Scientist: The target is a peptidase S24/S26A/S26B/S26C domain-containing protein from the Microgenomates group, possibly just one domain of it: MFLSLLKVKGHSMEPMMKNGSFFMASSIPFWFAEPKKGDVILFGAEGKNIVKKIVKIQNRKYFIEGENRLDSKRFAPIGKKDIAGKIIFKF

The starting nanobody, numbered sequentially along the chain, is: QVQLQESGGGLVQPGGSLRLSCAASGSTSGIVVMGWYRQAPGKQRELVAAIAINGSTIYADSVKGRFTISRDNAKNTVYLQMNSLKPEDTAVYYCTANDLLRKRDYWGQGTQVTVSS

Backbone model:
């Protein structure tokens, strides 16, 4: 994913990213640096592009969570290959 | 640094059309997205449309189907073709550009669009 303009669907990243807002994601930042704690990333799961925040890195796995703690959907830790890009701009 | 020069605003009747232009100059090599926001009196500034360097576009729901954003890569210029204008489109329109690597946003000074009988 070089650059993508996307629309937020769902509430799991609220209040940081509101449902219906637009953002840009890109793989370009990860050409120069490894993903780190605090990065908001886009990854593929269940046939969807999903936005979450990296909260922990252990044994080359990335632990990810939403910003809205009332949204309880959780995902298993992911590998670097699963990360499609970093959120670089919110409209 | 980048300068954005807007043009094309003005007064138009309902149902009319305008074409806004925004030319970017200066150190533009890091710009990955350009677009327009608008702000009407008493309202918050809102995204209207944006276009990325790969040609990808987004539109606010309120303008989709009536406005078209495009880019002339050779001129570092983006255009907003505004058709079927309504009084609720009245606002100051701001051109913006985002530099990915420098993490900077650039804004024009704004151009007034007034849709009125």
């Amino acid at each position: 994913m070089f650059l993508s303009l996307l629309k937020v669907k769902g509430h799991s990243m609220e209040p940081m990213m509101k449902n219906g807002s637009f953002f840009m994601a890109s793989s370009i930042p990860f050409w120069f640096a490894e993903p780190k704690k605090g990065d908001v990333i886009l990854f593929g799961a269940e046939g969807k592009n999903i936005v979450k925040k990296i909260v922990k890195i252990q044994n080359r796995k990335y632990f990810i969570e939403g910003e809205n703690r009332l949204d309880s959907k959780r995902f298993a830790p992911i590998g670097k290959k699963d990360i499609a890009g970093k959120i670089i701009f919110k409209f | 640094q980048v300068q954005l020069q807007e043009s094309g605003g003005g007064l138009v009747q309902p149902g009319g059309s305008l074409r806004l232009s925004c030319a970017a100059s200066g150190s533009t090599s890091g710009i990955v997205v350009m677009g327009w926001y608008r702000q009407a009196p008493g309202k918050q500034r809102e995204l209207v449309a944006a276009i990325a360097i790969n040609g990808s576009t987004i539109y606010a729901d309120s303008v989709k189907g009536r406005f078209t954003i495009s880019r002339d890569n050779a001129k570092n210029t983006v255009y907003l073709q505004m058709n079927s204008l309504k009084p609720e489109d009245t606002a100051v329109y701001y051109c913006t550009a985002n530099d990915l690597l420098r993490k900077r946003d650039y804004w024009g000074q704004g151009t007034q669009v007034t849709v009125s009988s």

Colleague: All structures and outcomes here are computed predictions, with no lab measurement behind them.

Scientist: The first candidate carries D105W, in the binder's CDR3. How does it fare?

Colleague: It outperforms the starting design in silico and becomes the running best. The aspartate lies against target F89, while tryptophan reaches both F89 and F91, and binder V33 gains contact with F89. A broad ring probably suits these phenylalanines better than a charged group does.

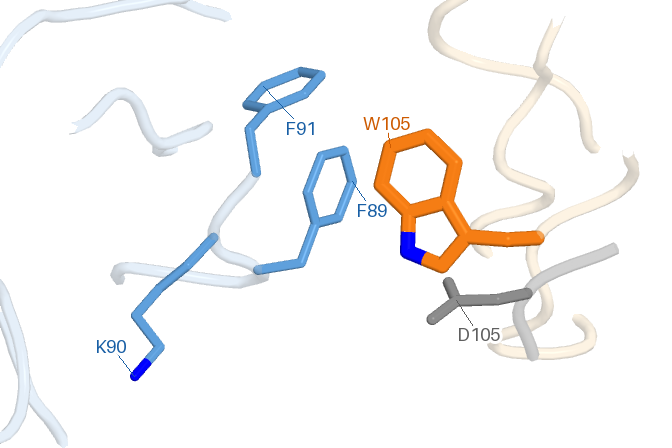
D105W beside target F89, K90 and F91, with the old side chain gray, the new one orange and target residues blue. Dashes in these pictures mark polar contacts in a single prediction; a bond that most other predictions lack is treated as absent in the text.

Scientist: What about L100I, in the same loop?

Colleague: It ties with the running best, so leucine stays. Leucine touches target I28 and I88, and isoleucine keeps only I88. The I28 contact seems dispensable here.

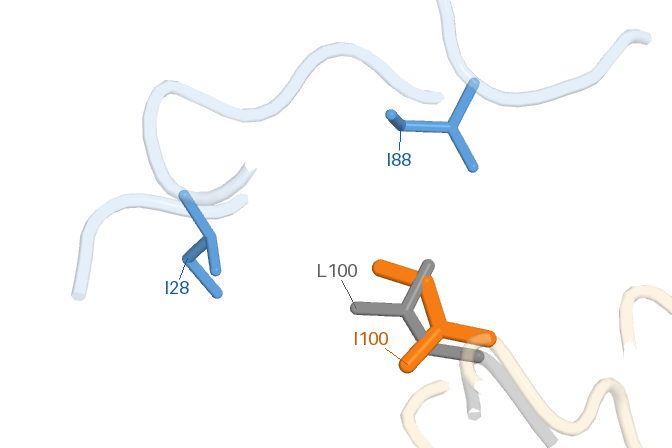
L100I with target I28 and I88.

Scientist: And N54T, in CDR2?

Colleague: This candidate outperforms the running best in silico, and T54 is carried forward. Like asparagine, threonine rests on target L3 and hydrogen-bonds to its backbone. It gives up target F2, though, and binder V33 loses target M24, so the contacts don't explain the gain.

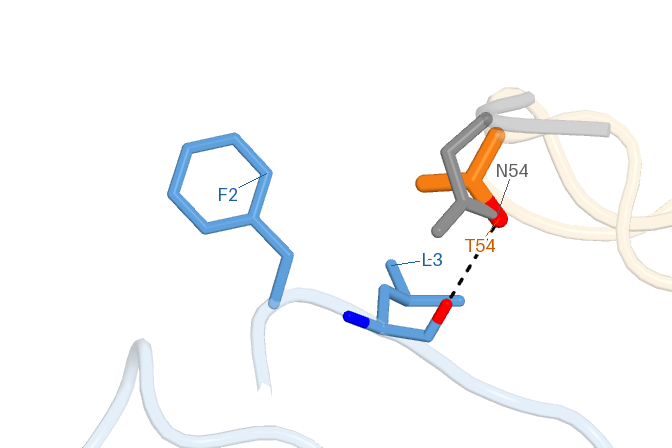
N54T with target F2 and L3.

Scientist: What does A50W do, also in CDR2?

Colleague: It underperforms by a wide margin in silico and is dropped. Alanine sits against target F91, whereas with tryptophan no reliable binding arrangement is predicted. The likely trouble is too little room for so large a ring.

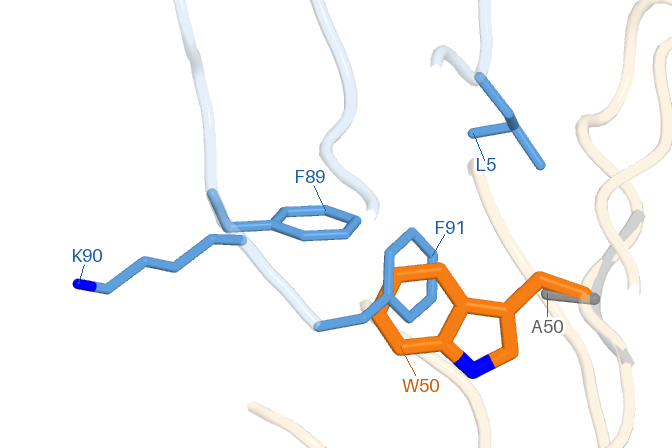
A50W laid onto the earlier design's pose, with target L5, F89, K90 and F91.

Scientist: How does I58V compare, further along CDR2?

Colleague: It underperforms in silico, so isoleucine remains. I58 spans target L5, F22 and F91, but the shorter valine misses F91. Binder V33 loses F91 too, while picking up target L5, and binder L100 gains target I88. Reduced coverage of F91 may be what costs it.

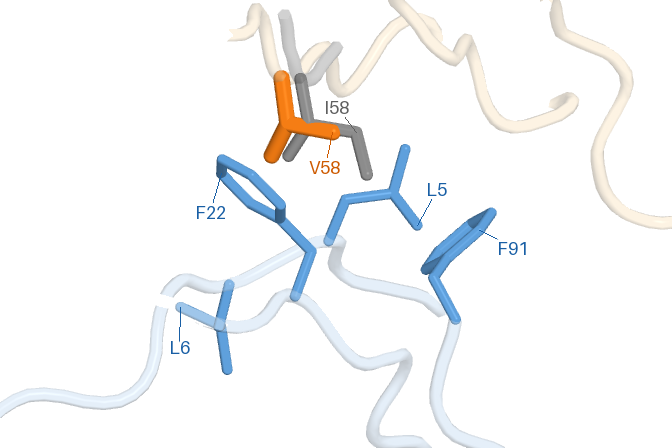
I58V with target L5, L6, F22 and F91.

Scientist: Back in CDR3, what happens with N98S?

Colleague: In silico it underperforms badly, and it isn't kept. Asparagine leans on target F89, while serine finds no stable partner, and binder V33 loses F89 as well. New contacts don't compensate: binder V33 and L100 reach target M24, and binder I58 reaches target L6.

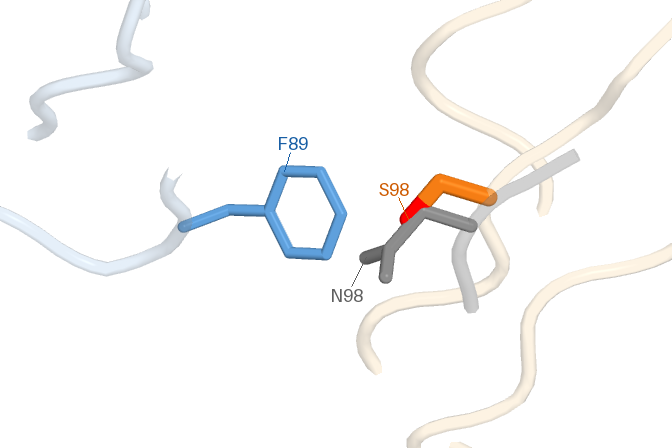
N98S with target F89.

Scientist: And N98G, at the same position?

Colleague: That one outperforms the running best in silico and takes its place, with W105 and T54 retained. Glycine only grazes target F89, but binder V32 now meets F89, V33 meets target M24, and L100 meets target I28. Binder T54 and S56 lose their hydrogen bonds to the backbone of target L3 and L5, and binder D61 loses its salt bridge to target K7.

Glycine may let the loop settle so that its neighbors fit the hydrophobic surface. Given the serine result, simply shrinking the side chain isn't enough, and backbone freedom could be the difference.

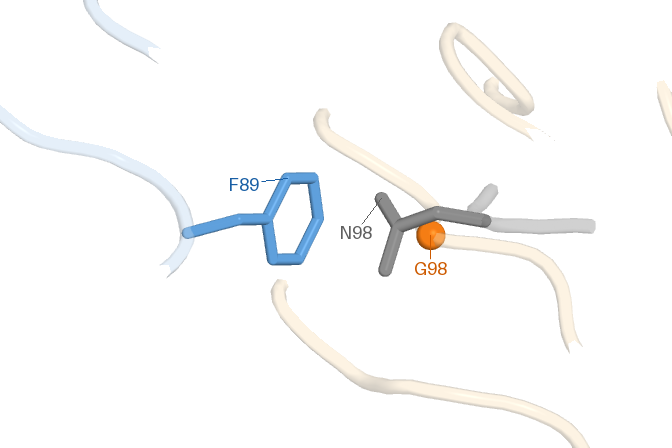
N98G with target F89.

Scientist: Does R104K, also in CDR3, make a difference?

Colleague: The prediction is essentially unchanged, and arginine stays. Both positively charged side chains merely brush target F89, so there is little contact to alter.

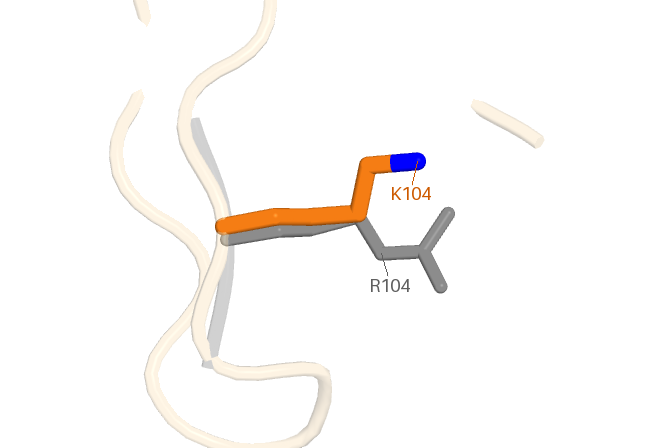
R104K, with no target residue near enough to be drawn.

Scientist: What comes of I58F in CDR2?

Colleague: The candidate underperforms severely in silico and is set aside. Isoleucine fits against target L5, F22 and F91, but phenylalanine yields no dependable model of the complex. Taken with valine, this suggests a site that needs isoleucine's reach yet can't accommodate a rigid ring.

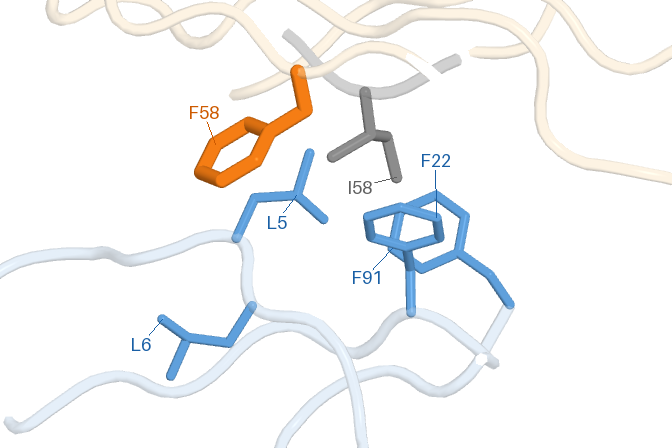
I58F with target L5, L6, F22 and F91.

Scientist: Turning to CDR1, how about V32Y?

Colleague: It heavily underperforms the running best in silico, so valine stays. V32 touches target L3, M24 and F89, and tyrosine retains only L3. Binder V33 also loses target F89 and F91, and binder I53 loses L3. Binder T54 and S56 regain their backbone hydrogen bonds and T54 reaches target F2, without rescuing the design. The bulky ring probably pushes CDR1 off the hydrophobic patch.

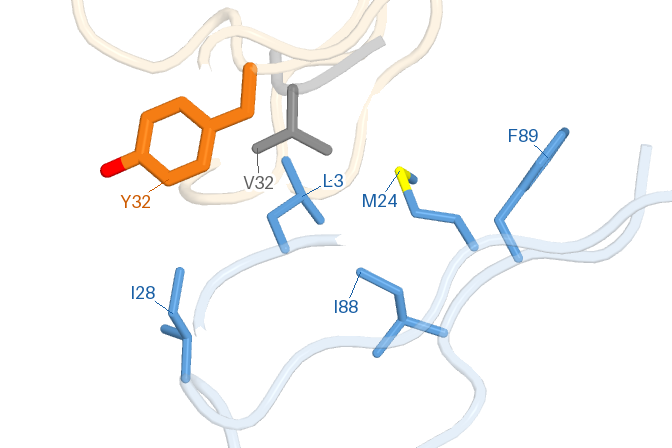
V32Y with target L3, M24, I28, I88 and F89.

Scientist: Where does W105L, in CDR3, leave things?

Colleague: It underperforms sharply in silico, and tryptophan is retained. Leucine holds target F89 but not F91. Although binder Y37 picks up F91, binder A50 loses it, and binder V32 loses target M24 and F89. Neither aspartate nor leucine spans both phenylalanines, which suggests that tryptophan's breadth matters beyond simply being hydrophobic.

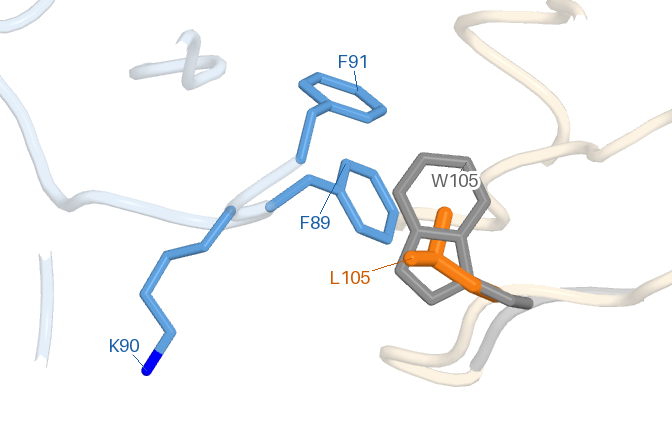
W105L with target F89, K90 and F91.

Scientist: What is the outcome for A50I in CDR2?

Colleague: This mutation also underperforms greatly in silico and is discarded. Isoleucine keeps alanine's contact with target F91 and adds target L5. However, binder L47 and I58 lose F91, and binder V32 loses target M24. As with tryptophan, extra bulk seems to be the problem, here crowding its neighbors away from the target.

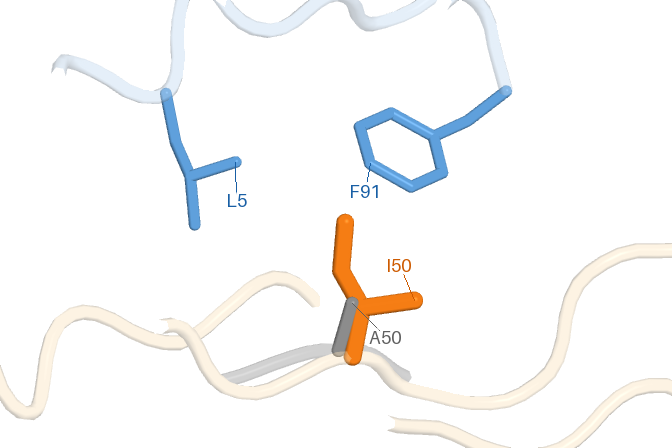
A50I with target L5 and F91.

Scientist: And R104V, in CDR3?

Colleague: It comes out level with the running best and isn't adopted. Valine, like arginine, hardly reaches target F89. With lysine also neutral, neither charge nor length appears important here.

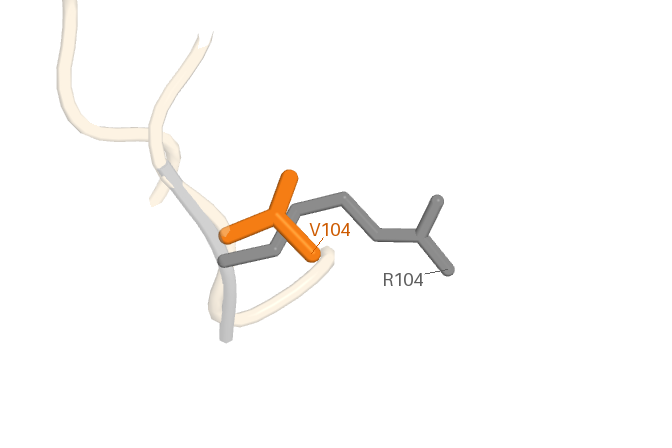
R104V, with no target residue within drawing range.

Scientist: How does S56N do in CDR2?

Colleague: There is no real change in silico, so serine stays. Serine only skims target L5, whereas asparagine rests against it and hydrogen-bonds to its backbone, and binder V33 also gains L5. An added hydrogen bond need not improve a design, perhaps because it replaces bonds to water.

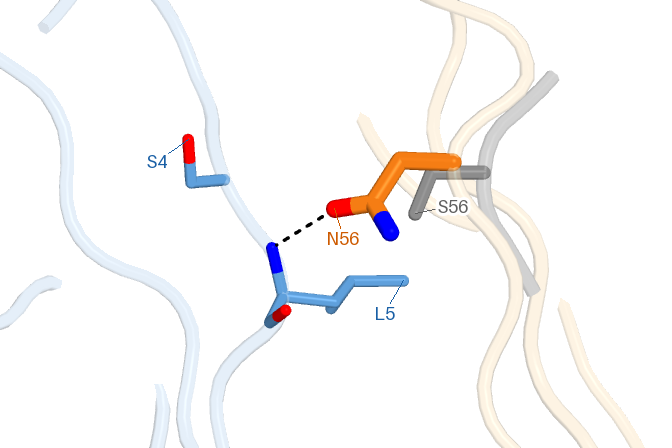
S56N with target S4 and L5.

Scientist: What about I53L, in that same loop?

Colleague: The candidate matches the running best, which keeps its isoleucine. Both side chains lie against target L3, and that contact seems to tolerate either branching pattern.

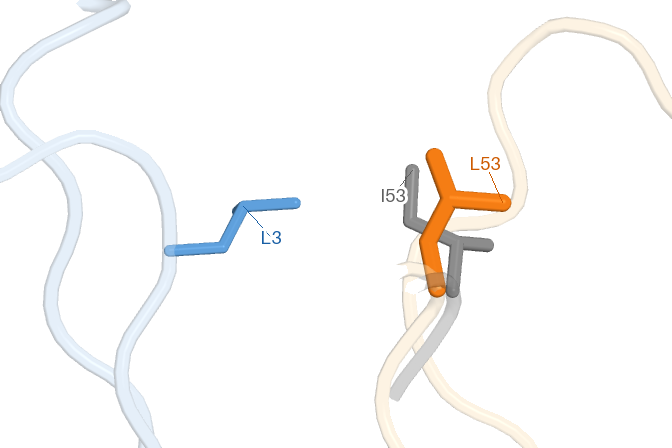
I53L with target L3.

Scientist: And G98E, in CDR3?

Colleague: It underperforms drastically in silico, so glycine remains. Glycine sits at the fringe of target F89, and with glutamate no convincing complex is predicted. Glutamate would restrict the backbone and bring a charge toward a hydrophobic surface, and either could be responsible.

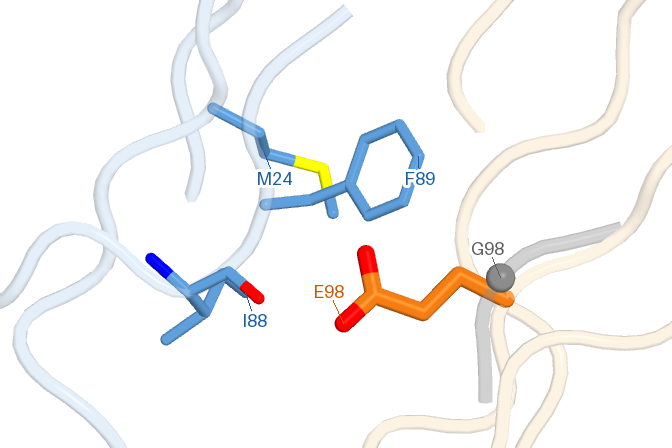
G98E with target M24, I88 and F89.

Scientist: Which design is best overall?

Colleague: The one combining D105W, N54T and N98G. It far outperforms the starting design in silico, and its interface is predicted with confidence.

Its sequence is: QVQLQESGGGLVQPGGSLRLSCAASGSTSGIVVMGWYRQAPGKQRELVAAIAITGSTIYADSVKGRFTISRDNAKNTVYLQMNSLKPEDTAVYYCTAGDLLRKRWYWGQGTQVTVSS

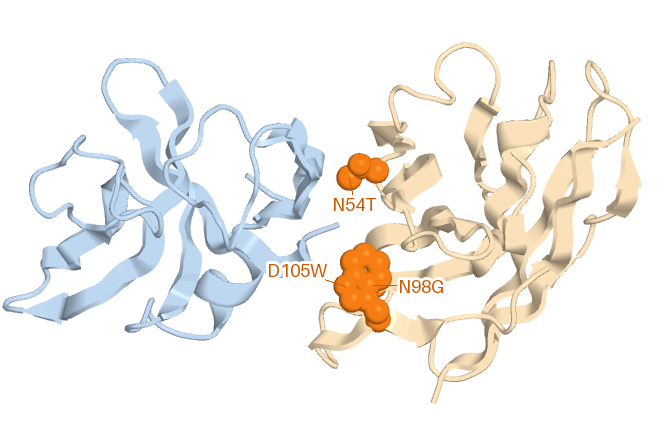
The whole final complex, with the target pale blue, the binder pale orange and side chains that differ from the start as orange spheres.

Scientist: So what does this target want from a binder?

Colleague: The predictions favor closely fitted hydrophobic coverage of the target's strand residues L3, L5, F22, M24 and F89, together with its terminal F91. On the binder, that means a broad aromatic at 105 spanning F89 and F91, and isoleucine at 58 bridging L5, F22 and F91. Position 32 favors compact valine against L3, M24 and F89, and position 50 a small alanine beside F91. Glycine is preferred at 98, and threonine over asparagine at 54. Binder V33, L47 and A52 also contribute hydrophobic contacts, though no mutation tests them.

Binder positions 53 and 100 accept leucine or isoleucine, 56 takes serine or asparagine, and 104 tolerates both substitutions tried. The predictions argue against extra bulk at 32 or 50, valine or phenylalanine at 58, serine or glutamate at 98, and giving up the ring at 105. They also disfavor gaining peripheral hydrogen bonds at the expense of packing around target F89 and F91.